# Mutations in a minibinder against an AraC effector-binding domain

The surface covered by the binder centered on an exposed β-strand near the target's N-terminus and extended over neighboring strands, a helix and loops. The target was an AraC effector-binding domain-containing protein from the Nitrospinae/Tectomicrobia group, and the binder was a 66-residue minibinder. Nothing was measured in a laboratory; every structure and outcome was a computed prediction.

Target sequence: MAVKLIVKVERREAVRGAGLRESAEVLIEASTEVSTEVSTEAAGRLWGRLISRCGSWPTGGWPAAGALAAGTLTAGAPFGLRQEDGGYAACRPIPPGAPVPEGLSEIEMPGGWYAGAIHKGAYDRIGDTLRRIEEEWLPYGGFRRVAGPVVERYLNDPREVPEAGLRTEVCLPVAPDPIE

Starting binder: MEEFKFDSLSDFLSLLFSEEEVKEILELYGLPNEKVTVYKKNGFYFYYYDNGEGILYIPSNYFEEV

In silico complex, binder last:
Amino acid sequence: MAVKLIVKVERREAVRGAGLRESAEVLIEASTEVSTEVSTEAAGRLWGRLISRCGSWPTGGWPAAGALAAGTLTAGAPFGLRQEDGGYAACRPIPPGAPVPEGLSEIEMPGGWYAGAIHKGAYDRIGDTLRRIEEEWLPYGGFRRVAGPVVERYLNDPREVPEAGLRTEVCLPVAPDPIE
Amino acid sequence: MEEFKFDSLSDFLSLLFSEEEVKEILELYGLPNEKVTVYKKNGFYFYYYDNGEGILYIPSNYFEEV
């Protein structure tokens, strides 16, 4: 039985982030698998480096059970950018005007229209949800895919929930089809 | 095109999803639980609020047997 697909289309403002990126060449070489897609293991190592350099994430970095109730959420969800060239960026939103921590790069989640769906479960299956947006929704949605990274917003902390409880927003950059 | 009005988005979604799923959808997608107008086109359900915002695309073939 297939999980029902829900696609929300909205225009978003650009988000300023601090993060680390890896080229497709490095990610493929660092992977234990032969693949043209970013491996979950390689992305996980990049996230480990990011967390180490930022220290502990604030409780508001991921929507955790107690974080929203405490009113300490000061940053949006961490995000990943799957670049068109196969590269990947692991990012944390940072406030406008805040300095970029030493050793990290300023990386922007581009503004524009996105078609997003919530992926439930393992990160290494995110590609399945992306393909469903592309194959099931896009041909009939009234939008076309445009240049830009695929955005992954990690809505809960993988250290705090079992894999089946993971929730990731997968966002495809789109633009409206011309109006008649 | 035939349109159907629901007193809330959750009333519409409850035709497709369980109560628990509806709560999760509203929360994760950040959707106001307000009055909506729904129509079906090209195998999809579309909905909008009275102010014209909040387009959500749901394939209608998920109402049918999988």
């Amino acid at each position: 039985m297939a999980v029902k697909l829900i696609v929300k289309v909205e225009r978003r403002e650009a988000v300023r982030g601090a993060g680390l990126r890896e080229s497709a060449e490095v990610l493929i070489e660092a992977s234990t698998e032969v693949s043209t897609e970013v491996s979950t293991e390689a992305a996980g190592r990049l996230w480990g480096r990011l967390i180490s350099r930022c220290g502990s994430w604030p409780t508001g970095g991921w929507p955790a059970a107690g974080a929203l109730a405490a009113g300490t959420l000061t940053a949006g969800a961490p995000f990943g950018l799957r670049q068109e060239d196969g590269g990947y960026a692991a990012c944390r939103p940072i406030p406008p005007g805040a300095p970029v921590p030493e050793g990290l790069s300023e990386i922007e989640m581009p503004g524009g229209w996105y078609a997003g769906a919530i992926h439930k479960g393992a990160y290494d299956r995110i590609g399945d949800t992306l393909r469903r947006i592309e194959e099931e929704w896009l041909p009939y949605g009234g939008f076309r895919r445009v240049a830009g990274p695929v955005v992954e917003r990690y809505l809960n902390d993988p250290r705090e929930v079992p894999e089946a409880g993971l929730r990731t927003e997968v966002c495809l950059p789109v633009a409206p089809d011309p109006i008649e | 095109m035939e349109e159907f009005k629901f007193d809330s988005l959750s009333d519409f979604l409850s035709l497709l999803f369980s109560e628990e799923e509806v709560k999760e959808i509203l929360e994760l997608y950040g959707l106001p639980n307000e009055k909506v107008t729904v129509y079906k086109k090209n195998g999809f359900y579309f909905y909008y609020y009275d102010n014209g915002e909040g387009i959500l695309y749901i394939p209608s073939n998920y109402f049918e047997e999988v």

The binder's fourth strand paired with the exposed strand, its Tyr57 forming a backbone hydrogen bond with target Val7. From the binder's second helix, Ile25, Leu28 and Tyr29 covered a patch around target Ile6 and Ile118. Each step introduced mutations into the best design so far, so mutated positions always belong to the binder.

## 1. F46R and Y57F

Phe46, in the third strand, had no steady target contact. Tyr57 packed against target Val9, Trp137 and Gly141 and hydrogen-bonded to the Gly141 backbone. The pair was annotated as affinity-enhancing in the prediction and was carried forward.

Phe57 lost the bond to Gly141 but kept the strand pairing and added packing against target Val7, while Arg46 only grazed target Tyr140 and Gly141. A plain aromatic ring may have suited this largely nonpolar patch, although neither mutation was tested alone.

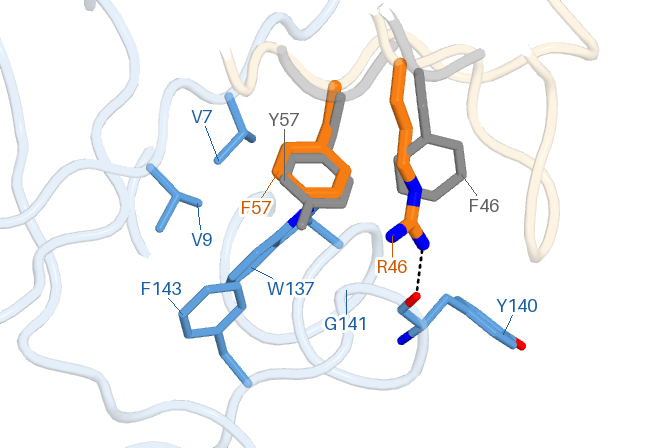
Y57F and F46R beside target Val7, Val9, Trp137, Tyr140 and Gly141, with old side chains gray, new ones orange and target residues blue. These views use one predicted model apiece and draw its polar contacts as dashes; some don't hold up in repeat predictions, and the text doesn't count them.

## 2. F57P

Phe57 combined strand pairing at target Val7 with packing on the surrounding patch. The predicted call for F57P was worse binding, and phenylalanine stayed.

Pro57 touched only target Trp137, and the backbone bond between binder Ile55 and target Val9 also disappeared. Proline has no amide hydrogen and fits poorly within a strand, which probably disrupted the pairing.

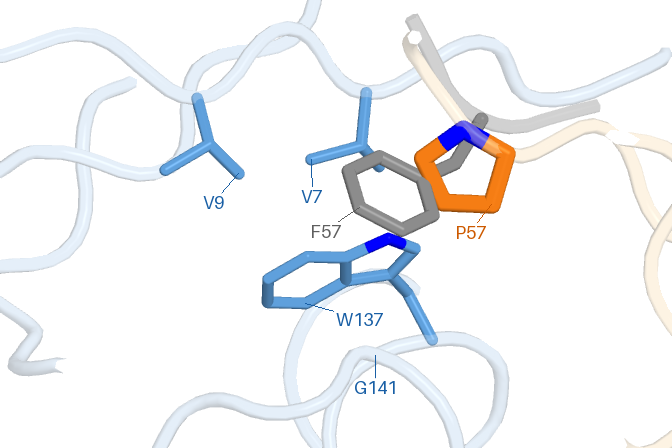
F57P with target Val7, Val9, Trp137 and Gly141.

## 3. F44P and Y62F

Phe44, in the third strand, rested on target Trp137 and Tyr140. Loop residue Tyr62 lay against target Lys4 and Leu5 and hydrogen-bonded to Arg132 and the Leu5 backbone. The modeled complex suggested that the pair greatly loosened binding, and it was discarded.

The binder could not be placed reliably, leaving its contacts unknown. Proline may have distorted the strand, or the missing tyrosine hydroxyl may have mattered.

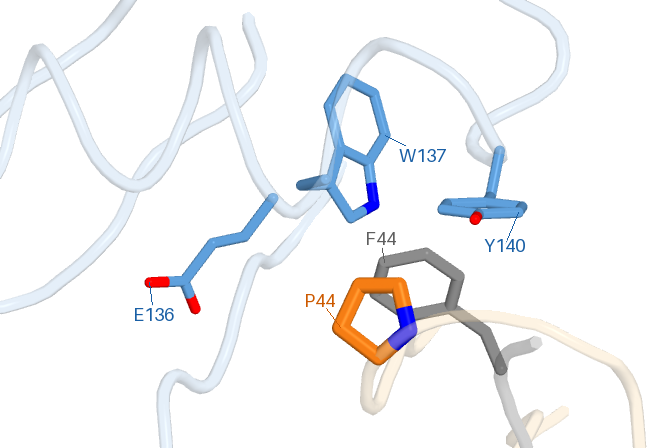
F44P with target Glu136, Trp137 and Tyr140.

## 4. F44D and R46A

These mutations removed the Phe44 ring from target Trp137 and Tyr140, along with the marginal contacts of Arg46. As modeled, they appeared to leave binding about the same and were not kept.

Neither new residue touched the target steadily. The ring thus seemed dispensable here, suggesting that its loss alone did not explain step 3.

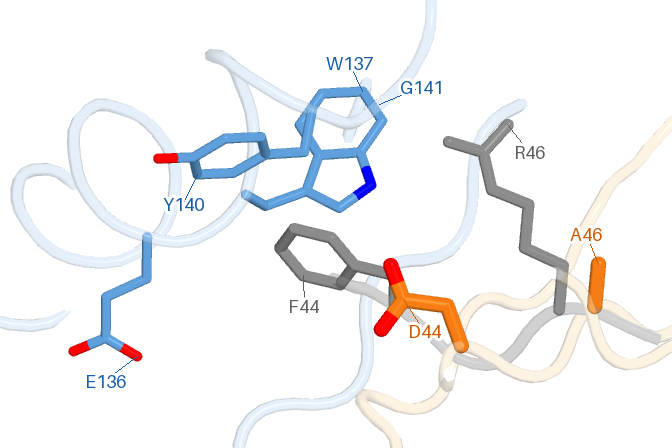
F44D and R46A with target Glu136, Trp137, Tyr140 and Gly141.

## 5. E24Q and I25V

In the second helix, Glu24 formed salt bridges with target Lys120 and Arg167, and Ile25 touched target Ile6. Predicted affinity worsened with E24Q and I25V, and both were dropped.

No dependable bound arrangement emerged. Removing the charge facing two basic residues and shortening a nonpolar side chain were both plausible causes, and they could not be separated.

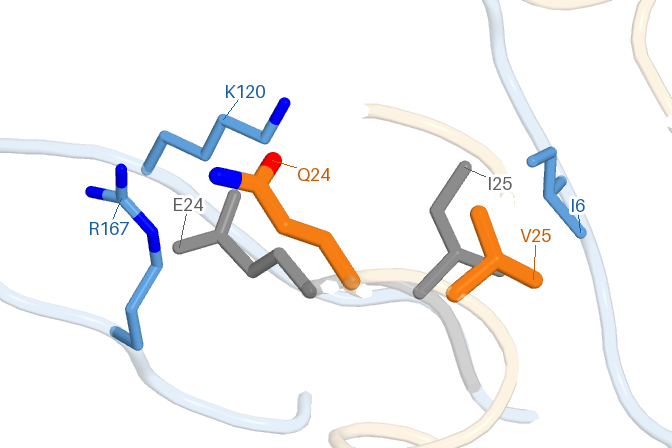
E24Q and I25V with target Ile6, Lys120 and Arg167.

## 6. L28I

Leu28, on the same helix, packed against target Ile118 and Arg167. The computed annotation for L28I was affinity-reducing, so leucine remained.

Ile28 kept both contacts and reached target Leu73, but binder Glu24 stopped packing against Arg167. The altered shape may have disturbed local packing, though the contacts gave no clear explanation.

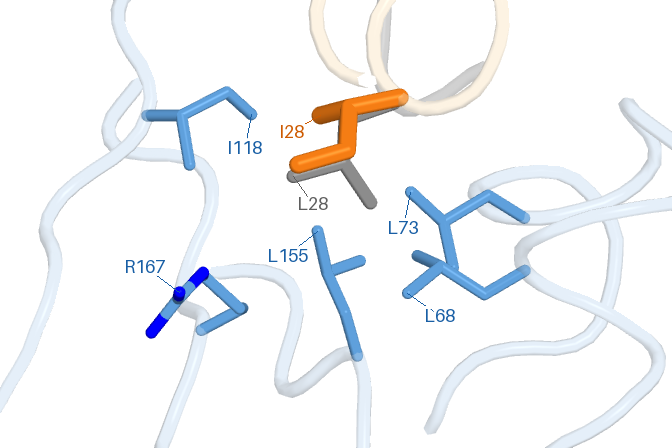
L28I with target Leu68, Leu73, Ile118, Leu155 and Arg167.

## 7. F17D and I55L

Loop residue Phe17 lay against target Lys4 and Ile6. Ile55, in the fourth strand, met target Val9 through both backbone and side chain. The predicted call was better binding, and both mutations were kept.

Asp17 gave up Ile6 but formed a salt bridge with Lys4, while Leu55 retained only the backbone bond. Binder Tyr49 gained packing against target Lys8 and a hydrogen bond to Glu10. The new charge pair plausibly contributed, but this step did not isolate it.

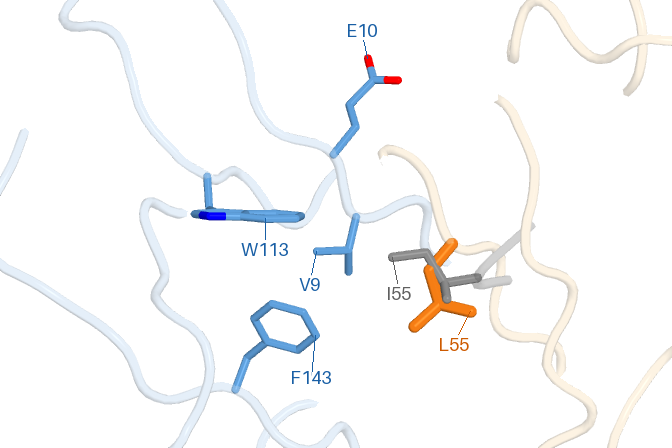
I55L with target Val9, Glu10, Trp113 and Phe143.

## 8. V66L

Val66, the binder's last residue, made no steady target contact. The modeled complex suggested that V66L tightened binding relative to the best design so far, and it was adopted. Leu66 made no steady contact either, leaving the gain unexplained.

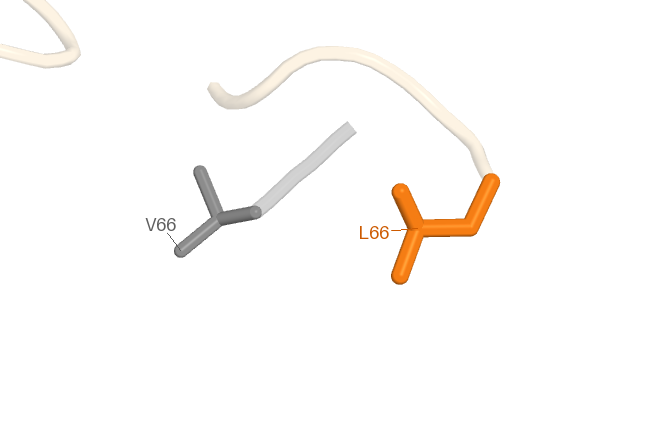
V66L, with the old binder laid onto the new pose and no target residue close enough to draw.

## 9. Y39E and E53D

Tyr39, in the second strand, had no lasting target contact, while loop residue Glu53 shared a backbone hydrogen bond with target Arg11. Predicted affinity improved, and the pair was carried forward.

Asp53 kept that bond and added a salt bridge with Arg11, perhaps because its shorter side chain placed the carboxylate more suitably. Glu39 stayed off the interface, although an indirect contribution remained possible.

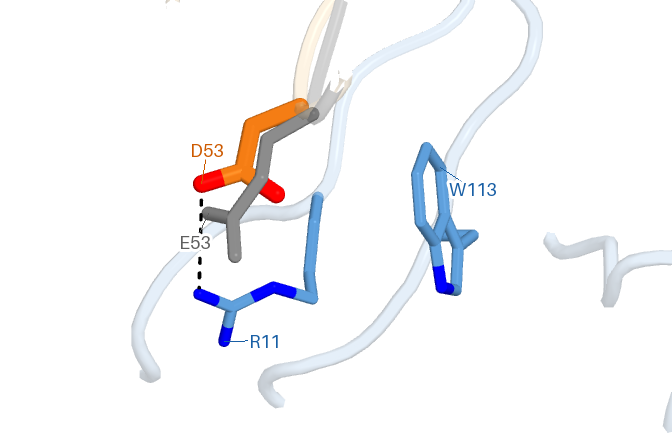
E53D with target Arg11 and Trp113.

## 10. F44N and L55K

Phe44 contacted target Trp137 and Tyr140, and Leu55 paired with the backbone of target Val9. The prediction marked these mutations as strongly affinity-reducing, and they were rejected.

The binder's position was too uncertain to assign contacts. Because position 44 had tolerated aspartate, the likelier cause was a charged lysine near nonpolar target Val9 and Phe143, though L55K was not tested alone.

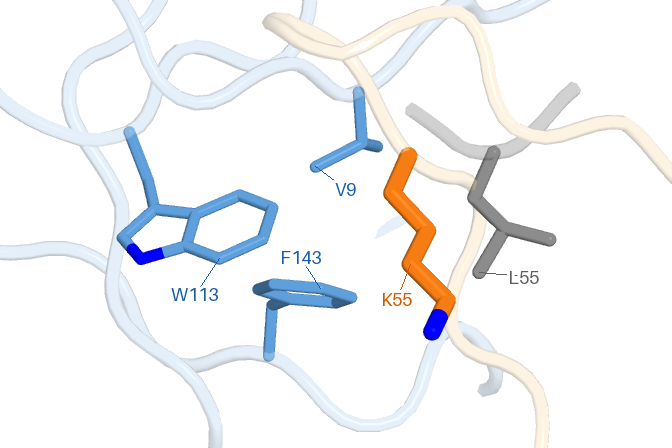
L55K, laid onto the earlier design's pose, with target Val9, Trp113 and Phe143.

## 11. D17F

This mutation restored the starting residue in place of Asp17, which packed against target Lys4 and formed a salt bridge with it. The predicted call was far worse binding, and aspartate stayed.

Phe17 touched target Lys4 and Ile6, and binder Leu31 gained contact with target Lys8. However, the salt bridge was gone, and binder Tyr49 left target Lys8 and Glu10. In this background, those losses apparently outweighed the added packing.

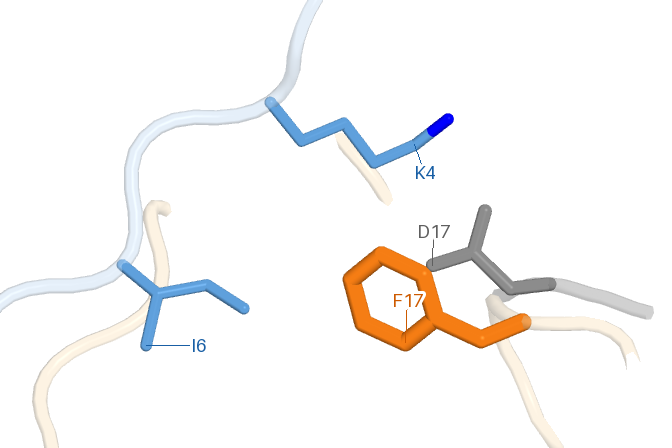
D17F with target Lys4 and Ile6.

## 12. G54I and E64P

Both positions lay in loops: Gly54 brushed target Val9 and Glu10, and Glu64 had no steady contact. The modeled complex suggested much looser binding, and the pair was set aside.

Ile54 packed against target Lys8, while Pro64 stayed off the target. Binder Leu16 lost its packing and Asp17 its salt bridge at target Lys4, and binder Tyr49 left Lys8. New salt bridges from binder Glu21 and Lys41 to target Lys4 and Glu180, respectively, seemingly did not compensate.

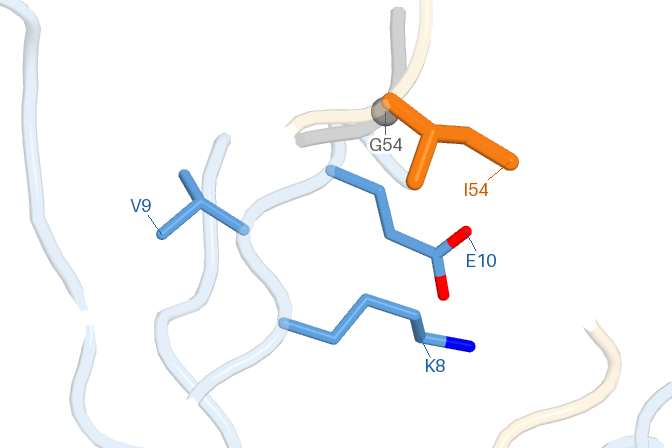
G54I with target Lys8, Val9 and Glu10.

## 13. L28D and E64P

Leu28 rested on target Ile118 and Arg167, whereas Glu64 lay outside the interface. When modeled, the pair appeared to leave binding essentially unaffected, and it was not retained.

Asp28 still touched Ile118 and formed a salt bridge with Arg167, possibly offsetting the lost nonpolar packing. Pro64 again made no steady contact.

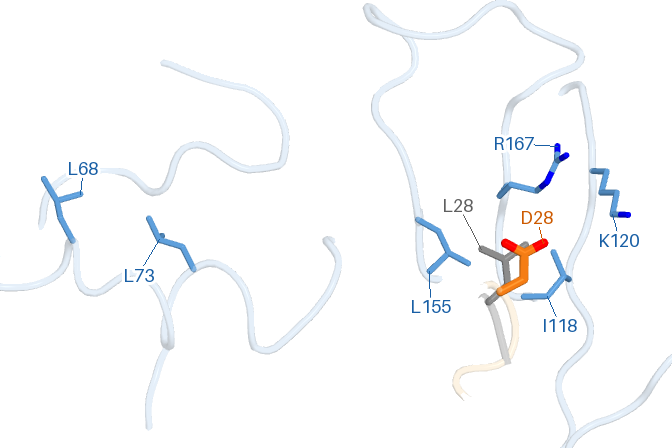
L28D with target Ile118, Lys120, Leu155 and Arg167.

## 14. L16I

Leu16, in the first helix, packed against target Lys4. With L16I, predicted affinity improved, and the mutation was kept.

Ile16 preserved the packing and added a hydrogen bond from its backbone to Lys4. The branched side chain may have shifted the backbone into a better position.

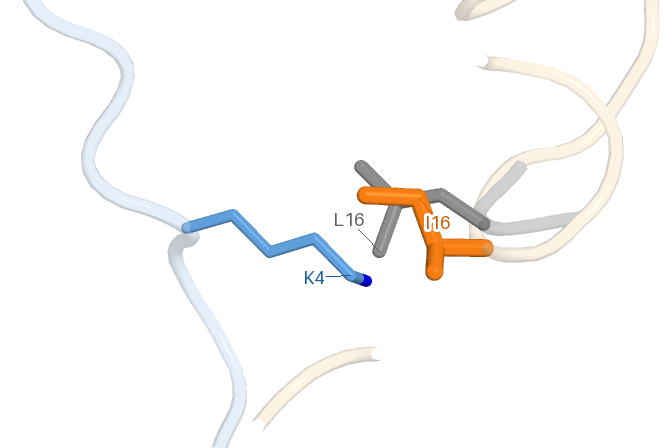
L16I with target Lys4.

## 15. Y47I, G54I and E64P

Third-strand Tyr47 and loop residue Glu64 had no steady contacts, and Gly54 only skimmed target Val9 and Glu10. The computed annotation was affinity-enhancing, and all three mutations were carried forward.

Of the new residues, only Ile54 touched the target, at Lys8. Binder Leu31, Asn42 and Pro59 gained packing against target Lys8, Tyr140 and Leu5, respectively. Binder Tyr49 lost its packing on Lys8 and its bond to target Glu10, and binder Asp53 lost its backbone bond to target Arg11. The contrast with step 12 suggested that Y47I, the intervening L16I or both changed how the other two mutations were accommodated.

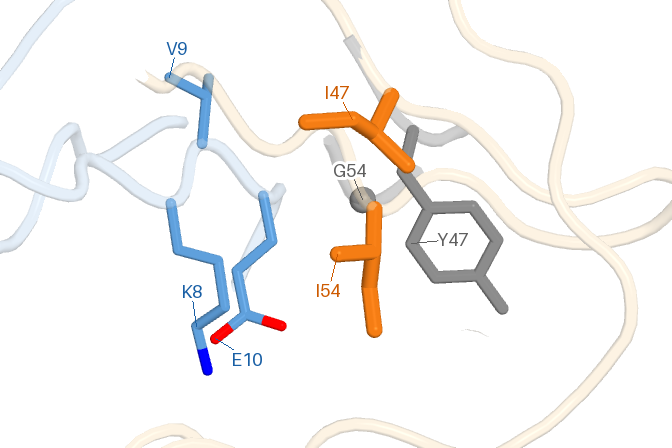
G54I and Y47I with target Lys8, Val9 and Glu10.

## 16. I25F and L31F

Helix residue Ile25 touched target Ile6, and loop residue Leu31 touched target Lys8. The modeled complex suggested that the pair sharply weakened binding, and it was discarded.

Phe25 spread across target Ile6, Lys8 and Ile118, while Phe31 stayed on Lys8. Binder Tyr29 lost its hydrogen bond to the Ile6 backbone and engaged target Glu169. At target Lys4, binder Ile16 lost its packing and Asp17 its salt bridge. The larger rings probably displaced well-fitted neighbors.

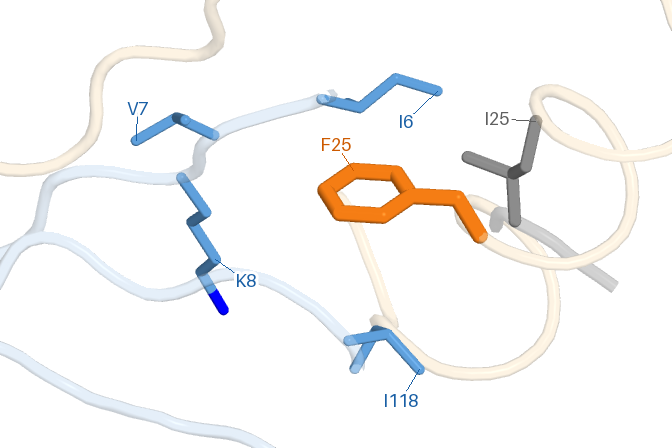
I25F with target Ile6, Val7, Lys8 and Ile118.

## 17. L28V and I58V

Leu28 contacted target Ile118 and Arg167, and fourth-strand Ile58 contacted target Ile6. As modeled, the two valines appeared to leave binding about the same and were not adopted.

Val28 kept only Ile118, and Val58 kept Ile6. Binder Glu24 lost its salt bridge to target Lys120, and binder Pro59 left target Leu5. The contacts did not explain why valine was tolerated at position 28 when isoleucine had not been.

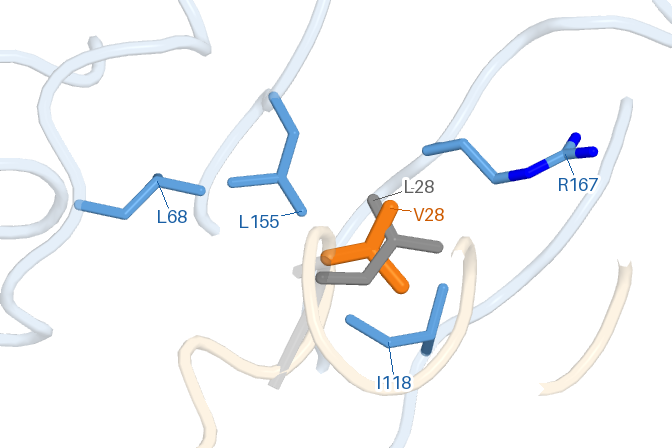
L28V with target Leu68, Ile118, Leu155 and Arg167.

## 18. D17F and E27K

Asp17 held its salt bridge with target Lys4, while Glu27, in the second helix, grazed target Leu68 and Ala69. The predicted call was no appreciable difference, and the best design so far was unchanged.

Phe17 packed against target Lys4 and Ile6, and Lys27 lightly touched target Leu73. Either E27K or the mutations acquired since step 11 may have offset the loss of aspartate.

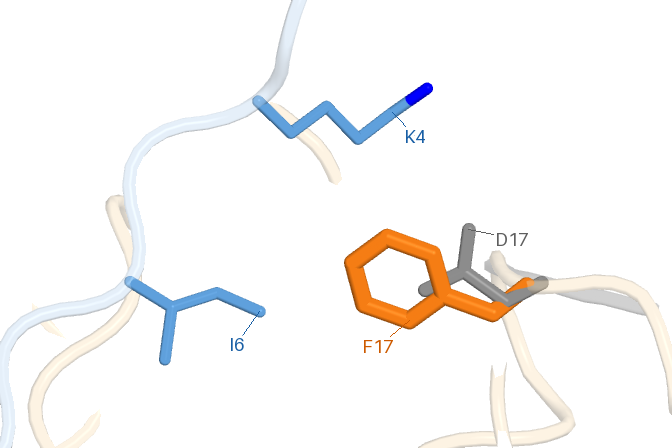
D17F with target Lys4 and Ile6.

## The final design and what the target favored

The best design overall came from step 15, and its predicted binding was far better than that of the start, with a confidently modeled interface. It carried L16I, F17D, Y39E, F46R, Y47I, E53D, G54I, I55L, Y57F, E64P and V66L.

Final binder: MEEFKFDSLSDFLSLIDSEEEVKEILELYGLPNEKVTVEKKNGFYRIYYDNGDILLFIPSNYFPEL

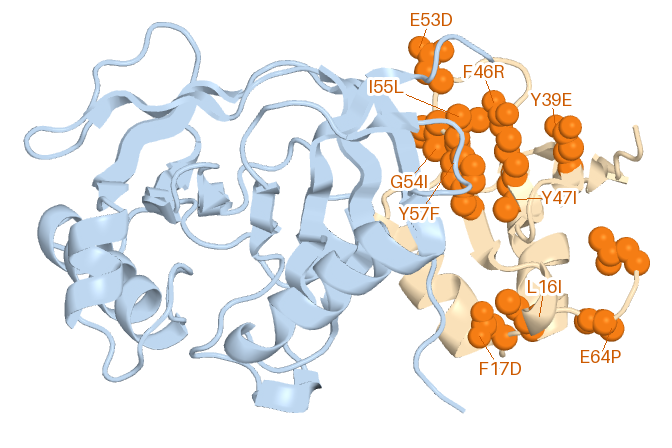
The whole final complex, with the target pale blue, the binder pale orange and side chains that differ from the start as orange spheres.

The predictions favored a binder strand paired with target Val7 and Val9, carrying an aliphatic residue at position 55 and phenylalanine at 57. Beside it, binder Ile25, Tyr29, Leu56 and Ile58 supplied nonpolar packing around target Ile6, although Tyr29 and Leu56 were never varied. At the edges, the favored designs placed acidic binder residues opposite basic target ones: Glu24 at Lys120 and Arg167, and Asp17, alongside Ile16, at Lys4. The value of Asp17, like that of Ile54, depended on the surrounding sequence.

Binder positions 28 and 44 each tolerated aspartate within a double mutation, although isoleucine at 28 was unfavorable. The predictions also disfavored proline in the pairing strand. Other changes to avoid were seen only as pairs: proline at 44 with phenylalanine at 62, asparagine at 44 with lysine at 55, a neutral residue at 24 with a smaller one at 25, and bulky rings at 25 and 31.